Designing a minibinder against a Sphingomonas helix-turn-helix protein

The surface covered by this binder spans a glycine-containing loop and neighbouring helices of a helix-turn-helix domain-containing protein from Sphingomonas. It is largely polar, with basic side chains and an exposed proline.

Target sequence: MDSNLTMLAALELAVRRIGGQSATARCRGVSQPTVHNWLRKAKKCPPEHVLGMEAASEVSRHDLRPDLYPREDATPTPAAPPLIEQARS

Starting binder, 89 residues: PSKKLIELAEKAIKIGKEAEKDPLSEKNRERVKRVARALAIEAGDEQMLKDAEFMNGKLSDDEETNLDVYGWVEDIGEDVLLQEELANQ

Predicted starting complex, target first:
């Protein structure tokens, strides 16, 4: 299965996980019509909200805005350490 | 009661989708204005009512603008349904 999620589909999933457009608006400190515009006009998460939306929804920054947060494995990669800070201690 | 709120939310979705099929119809503009206002009042949500008055005020002879408002009305309908489902868990 190709897991190449579109930016809009990722945003839709994030908004649903948070509890809807009004809940998302409250979470991000914006108006509900602003969230509506993200979904219907911009069709992607605004750059300044990506990390906050990831934190609130567990939808990855790499799915929300792959153009801003490319996946680590876009380059030849050795086996990634699970948690770099923890793996050395 | 939540029955009337759910009925209005479902009506908002239906009316919004119907209005998209004939976006410049004055009948559709009026139906959308009424259901958006009624939904906000039944929800007891002062901010939603302000947002509805703002969005309803945009309706005009411009097809793209009207389609945006109709989509917004569908979105608040869906948002209300989601919030009612969550409140019942």

The starting design lay against this surface mainly through helix 4, with a small contribution from helix 3. Each step edited the binder and was compared with the best design so far, called the reference. All structures and binding effects here are computed estimates that only experiments could confirm.

1. Glu20→Gln + Asp51→Met + Leu82→Phe. Glu20 in helix 1 had no lasting contact with the target, Asp51 in helix 3 rested on target Pro33, and Leu82 in helix 4 lay against target Gly19. The combination was predicted to impair binding severely. The variant could not be placed reliably on the target, and the blame cannot be assigned to any one edit.

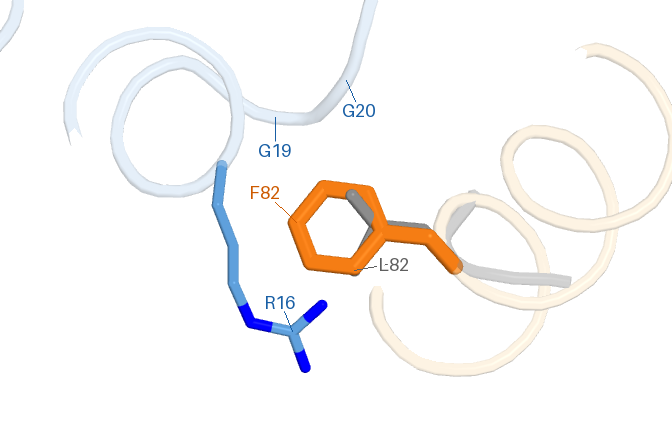
Leu82→Phe laid onto the earlier design's pose near Arg16, Gly19 and Gly20, with the old side chain gray, the new one orange and target residues blue. Here and below, any dashes link polar atoms that lie close in one sampled model; the discussion ignores those that don't recur across predictions.

2. Asn56→Phe. This helix 3 asparagine made no steady contact with the target. The variant was a better predicted binder and became the reference. Phe56 did not engage the target either, but Leu82 now also touched target Arg16, and Leu86 met target Gly19. The effect was presumably indirect, perhaps through the way the binder's helices settled together.

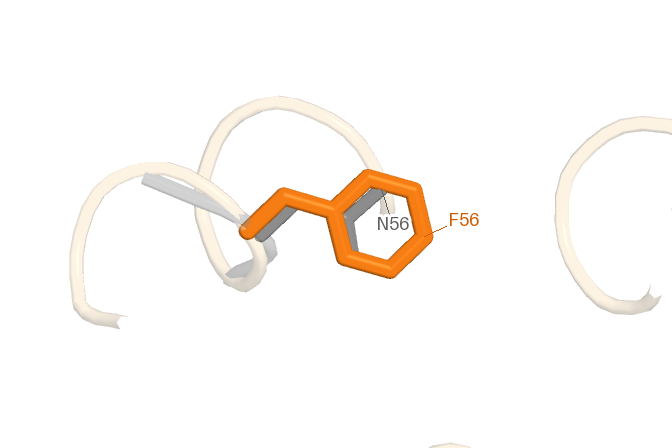
Asn56→Phe, with no target residue near enough to draw.

3. Asp79→Glu. From helix 4, Asp79 sat against target Gly20 and Gln21, hydrogen bonding to the backbone of Gln21 and Ser22 and to the Ser22 side chain. Lengthening it was predicted to impair binding greatly, and no dependable binding mode emerged. Aspartate is well suited to accepting bonds from exposed backbone NH groups at the start of a helix. Glutamate kept the charge, but its extra methylene probably put the carboxylate out of register.

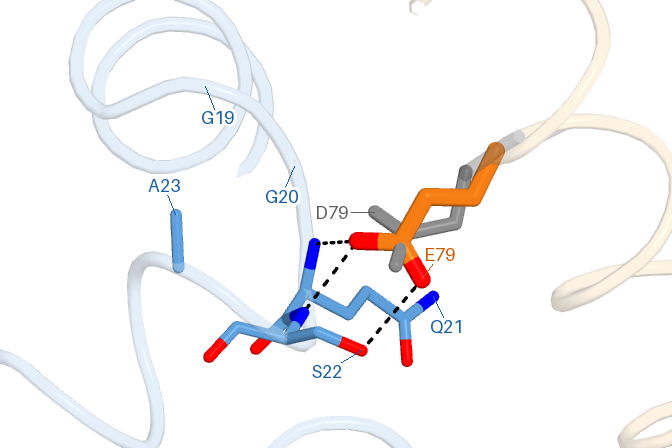
Asp79→Glu beside target residues Gly19 to Ala23.

4. Gly71→Arg. The glycine, in helix 4, made a backbone hydrogen bond to target Arg40. This edit was predicted to improve binding substantially and was carried forward. Arg71 lay against Arg40 even though that brought two positive charges together. Arginines can stack, and nearby binder carboxylates may have offset the repulsion. Replacing glycine may also have steadied the helix.

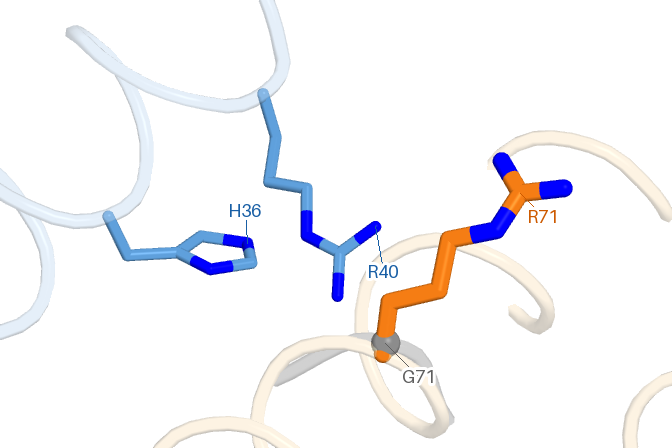
Gly71→Arg with target His36 and Arg40.

5. Asp51→Asn + Asp79→Pro + Leu82→Lys. Asp51 touched target Pro33, Asp79 bonded to target Gln21 and Ser22, and Leu82 leaned on target Arg16 and Gly19. The result was a far poorer predicted binder, with no trustworthy position on the target. Proline would remove the carboxylate and strain helix 4, while lysine would put positive charge near Arg16, but these effects were not separated.

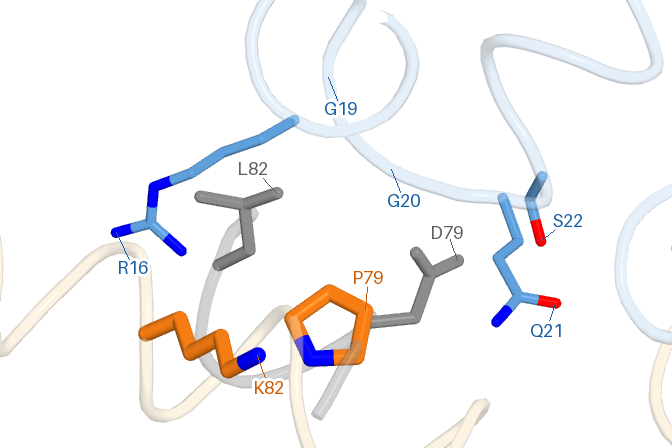
Asp79→Pro + Leu82→Lys laid onto the earlier design's pose, near target Arg16 and Gly19 to Ser22.

6. Leu82→Asn. The leucine covered target Arg16 and Gly19. On its own, this edit was predicted to impair binding sharply, leaving the arrangement of the complex uncertain. A short polar amide is probably a poor substitute for a nonpolar group against a glycine and the aliphatic stem of an arginine.

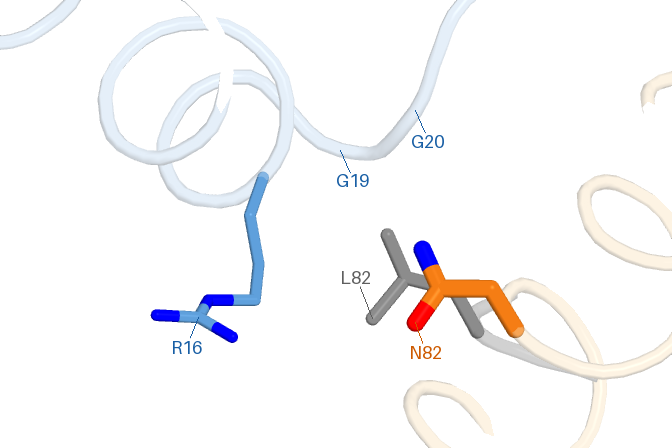
Leu82→Asn near target Arg16, Gly19 and Gly20.

7. Glu74→Ala. Glu74 in helix 4 formed a salt bridge with target Arg40 in the starting design, but only grazed it in the reference. The alanine variant was a much poorer predicted binder. Ala74 made no lasting contact, and binder Asp75 no longer nestled against target Gln21. The glutamate may have mattered more than its faint contact suggested, by balancing the charges of Arg40 and the binder's own Arg71.

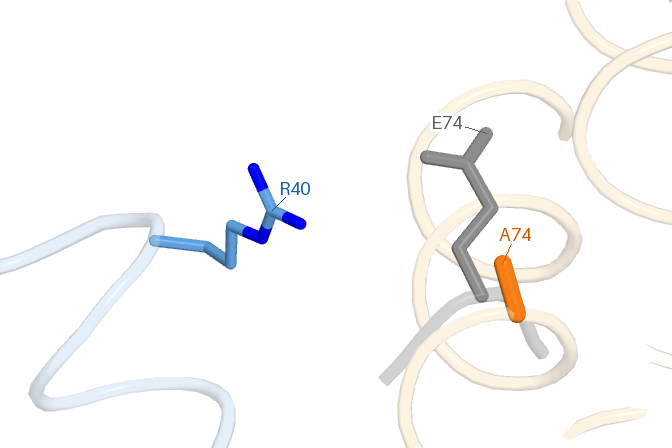
Glu74→Ala with target Arg40.

8. Phe54→Glu + Asp68→Glu + Arg71→Ser. Phe54 in helix 3 touched target Pro33, and Arg71 lay along target Arg40. Asp68 in helix 4 contacted target His36 and Lys41, with a hydrogen bond to the first and a salt bridge to the second. Together the edits were predicted to impair binding heavily. Glu68 kept Lys41 but lost His36, Ser71 still touched Arg40, and neither Glu54 nor binder Met55 held on to Pro33. Losing nonpolar cover on the proline and the histidine bond could both have contributed.

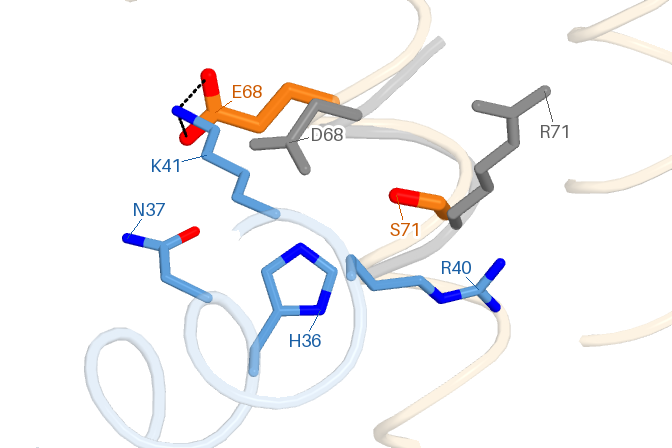
Asp68→Glu + Arg71→Ser with target His36, Asn37, Arg40 and Lys41.

9. Asp68→His + Asp79→Gln + Gln83→Asn. Asp68 linked target His36 and Lys41, Asp79 held target Gln21 and Ser22, and Gln83 in helix 4 hydrogen bonded to the backbone of target Gly19. This was a far poorer predicted binder, and its placement was unresolved. Removing two carboxylates while shortening the glutamine probably disturbed polar contacts at both ends of the site.

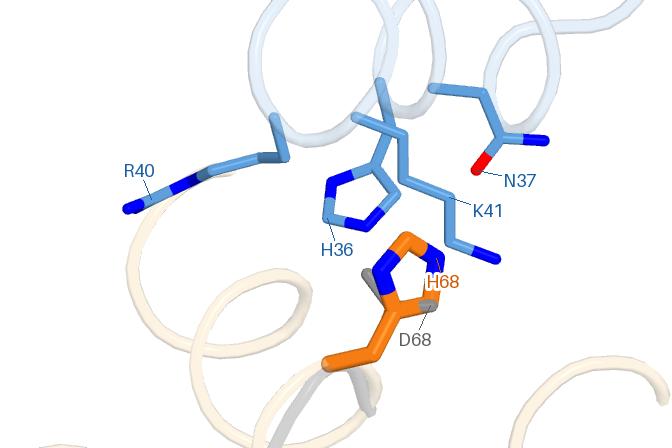
Asp68→His laid onto the earlier design's pose, near target His36, Asn37, Arg40 and Lys41.

10. Pro1→Met + Lys11→Glu + Glu84→Asp. These residues, at the N-terminus, in helix 1 and in helix 4 respectively, had no steady target contacts. The set was predicted to improve binding, and all three edits entered the reference. Their replacements stayed clear of the target too, so contacts do not explain the gain. A more negative binder might suit this basic surface, but that is conjecture.

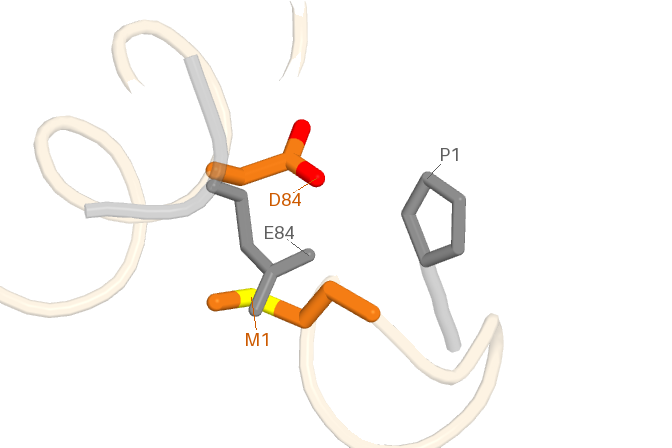
Pro1→Met + Glu84→Asp, with no target residue close enough to show.

11. Asp51→Asn + Arg71→Asp + Trp72→Phe. Asp51 met target Pro33 and Arg71 met target Arg40. Trp72 in helix 4 lay against target Gln32 and His36 and hydrogen bonded to Gln32. The variant was a poorer predicted binder. Asn51 retained Pro33, and Phe72 touched Gln32, Pro33 and His36 but lacked the indole's hydrogen bond. Asp71 merely brushed His36, forming no salt bridge with Arg40. Binder Asp68 gained a backbone hydrogen bond to His36, while Glu74 lost its salt bridge to Arg40 and Asp79 fitted less closely against target Gln21. The lost contacts apparently outweighed the new ones.

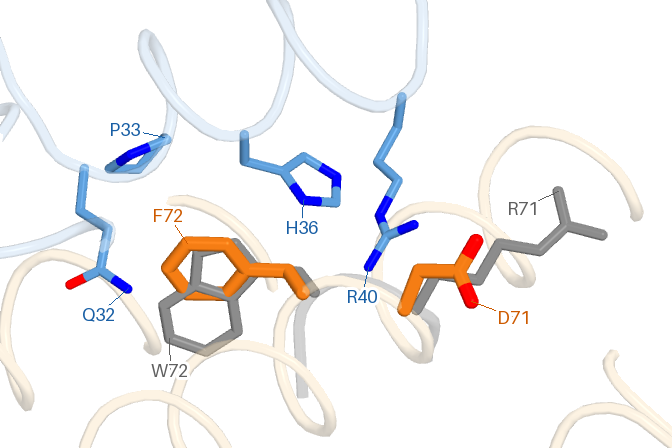
Arg71→Asp + Trp72→Phe with target Gln32, Pro33, His36 and Arg40.

12. Asp75→Glu + Leu82→Phe + Glu85→Gln. In helix 4, Asp75 hydrogen bonded to target Gln21 and His36 and paired with target Arg40. Leu82 touched target Arg16, with which Glu85 formed a salt bridge. These edits were predicted to impair binding. Glu75 kept the polar bonds, Phe82 spread across Arg16, Gly19 and Gly20, and binder Trp72 reached target Pro33. However, Gln85 let go of Arg16, the salt bridge from Glu74 to Arg40 disappeared, and both Glu75 and Asp79 sat less snugly on Gln21. The added nonpolar contact seemingly did not make up for those losses.

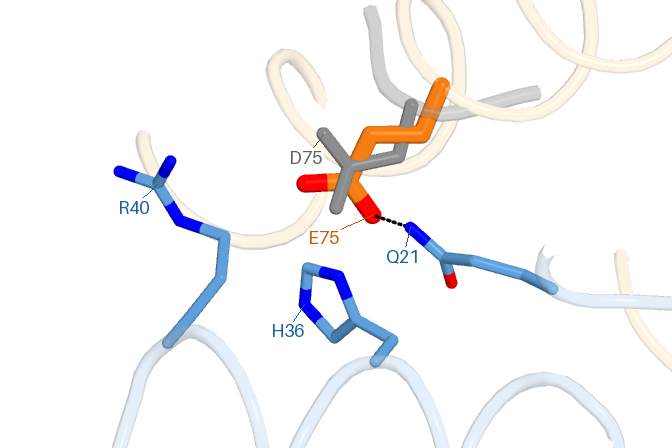
Asp75→Glu with target Gln21, His36 and Arg40.

13. Asp79→Leu. The aspartate lay by target Gly20 and hydrogen bonded to Gln21 and Ser22. Leucine made a much poorer predicted binder, for which no convincing complex was found. Despite a similar branched shape, it cannot accept hydrogen bonds, and would probably leave the target's polar groups unsatisfied.

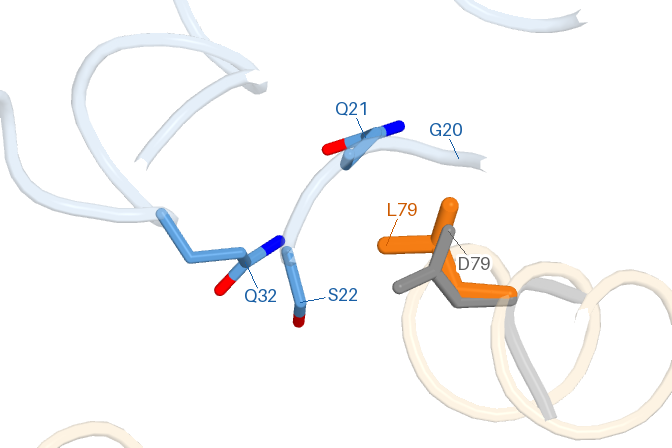
Asp79→Leu laid onto the earlier design's pose, near target Gly20, Gln21, Ser22 and Gln32.

14. Asp79→His. The same bonds to target Gln21 and Ser22 were involved. Histidine was predicted to impair binding drastically, and the binder's orientation became uncertain. An imidazole can hydrogen bond, but probably could not reproduce several bonds made by one compact carboxylate.

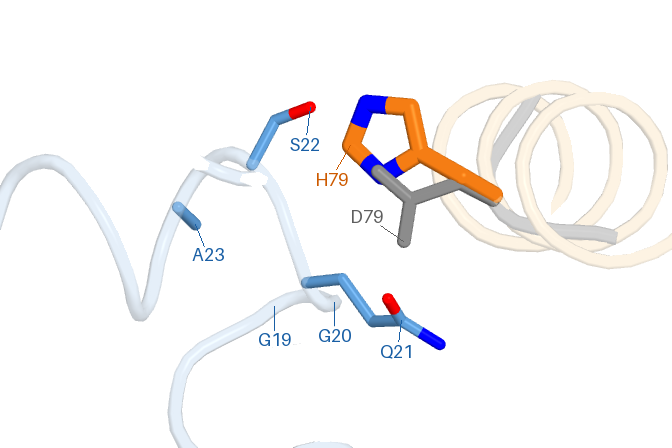
Asp79→His laid onto the earlier design's pose, beside target Gly19 to Ala23.

15. Asp79→Tyr. This again replaced the residue tucked against target Gly20, Gln21 and Ser22. It yielded a far poorer predicted binder without a reliable docking position. The ring was probably too bulky, with its hydroxyl too far out to meet the target backbone.

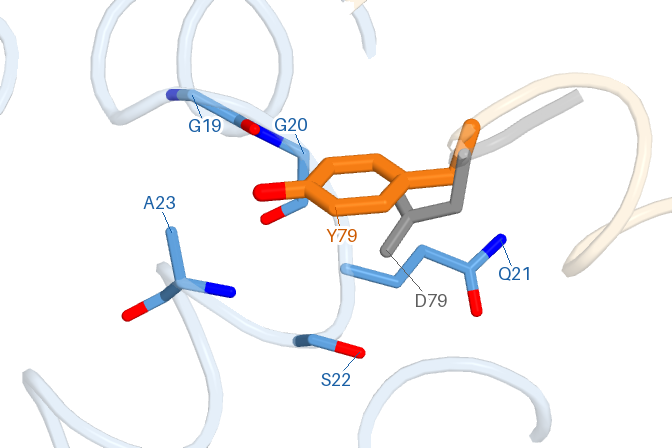
Asp79→Tyr laid onto the earlier design's pose, beside target Gly19 to Ala23.

16. Asp51→Ala. Asp51's only steady partner was target Pro33. The edit was predicted to impair binding by a wide margin. Ala51 still touched Pro33, so the contacts leave this result unexplained.

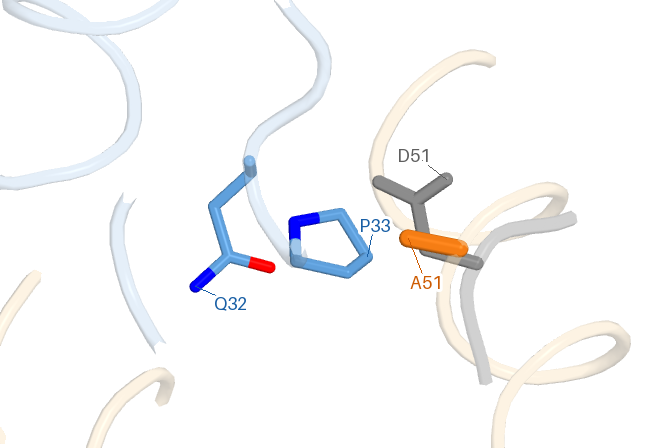
Asp51→Ala with target Gln32 and Pro33.

The best design was the one from step 10, carrying Pro1→Met + Lys11→Glu + Asn56→Phe + Gly71→Arg + Glu84→Asp. It was a far better predicted binder than the start, and its interface was modelled with confidence.

Final binder: MSKKLIELAEEAIKIGKEAEKDPLSEKNRERVKRVARALAIEAGDEQMLKDAEFMFGKLSDDEETNLDVYRWVEDIGEDVLLQDELANQ

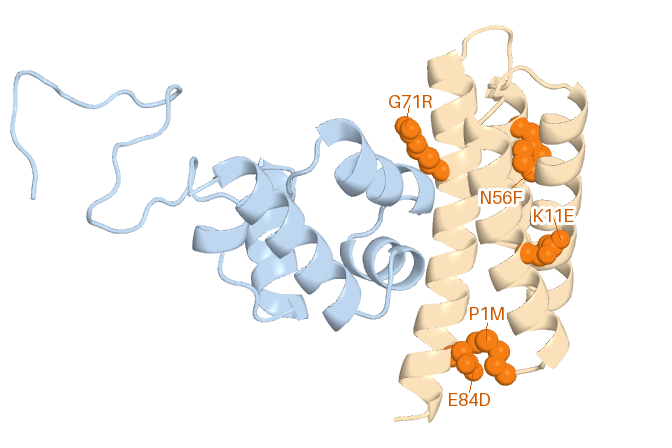
The whole final complex, with the target pale blue, the binder pale orange and side chains that differ from the start shown as orange spheres.

For this target, the predictions favor a helix presenting well-placed acidic side chains. The clearest preference was for aspartate at binder position 79, against target Gln21 and Ser22, where even glutamate fared badly. Binder Asp68, Glu74 and Asp75 served the target's His36, Arg40 and Lys41 patch, and Glu85 paired with target Arg16, although only Glu74 among these was tested alone. Charge matching was not the whole story, since arginine at 71 was strongly favored over glycine beside target Arg40.

Around those charges, the favored design kept Trp72 against target Gln32 and His36, Asp51 and Met55 at target Pro33, Leu82 at target Arg16, and Gln83 and Leu86 at target Gly19. Phe56 helped from outside the interface. The predictions argue against replacing Asp79, putting a small polar residue at 82, or trimming Asp51 or Glu74 to alanine, however modest their contacts look.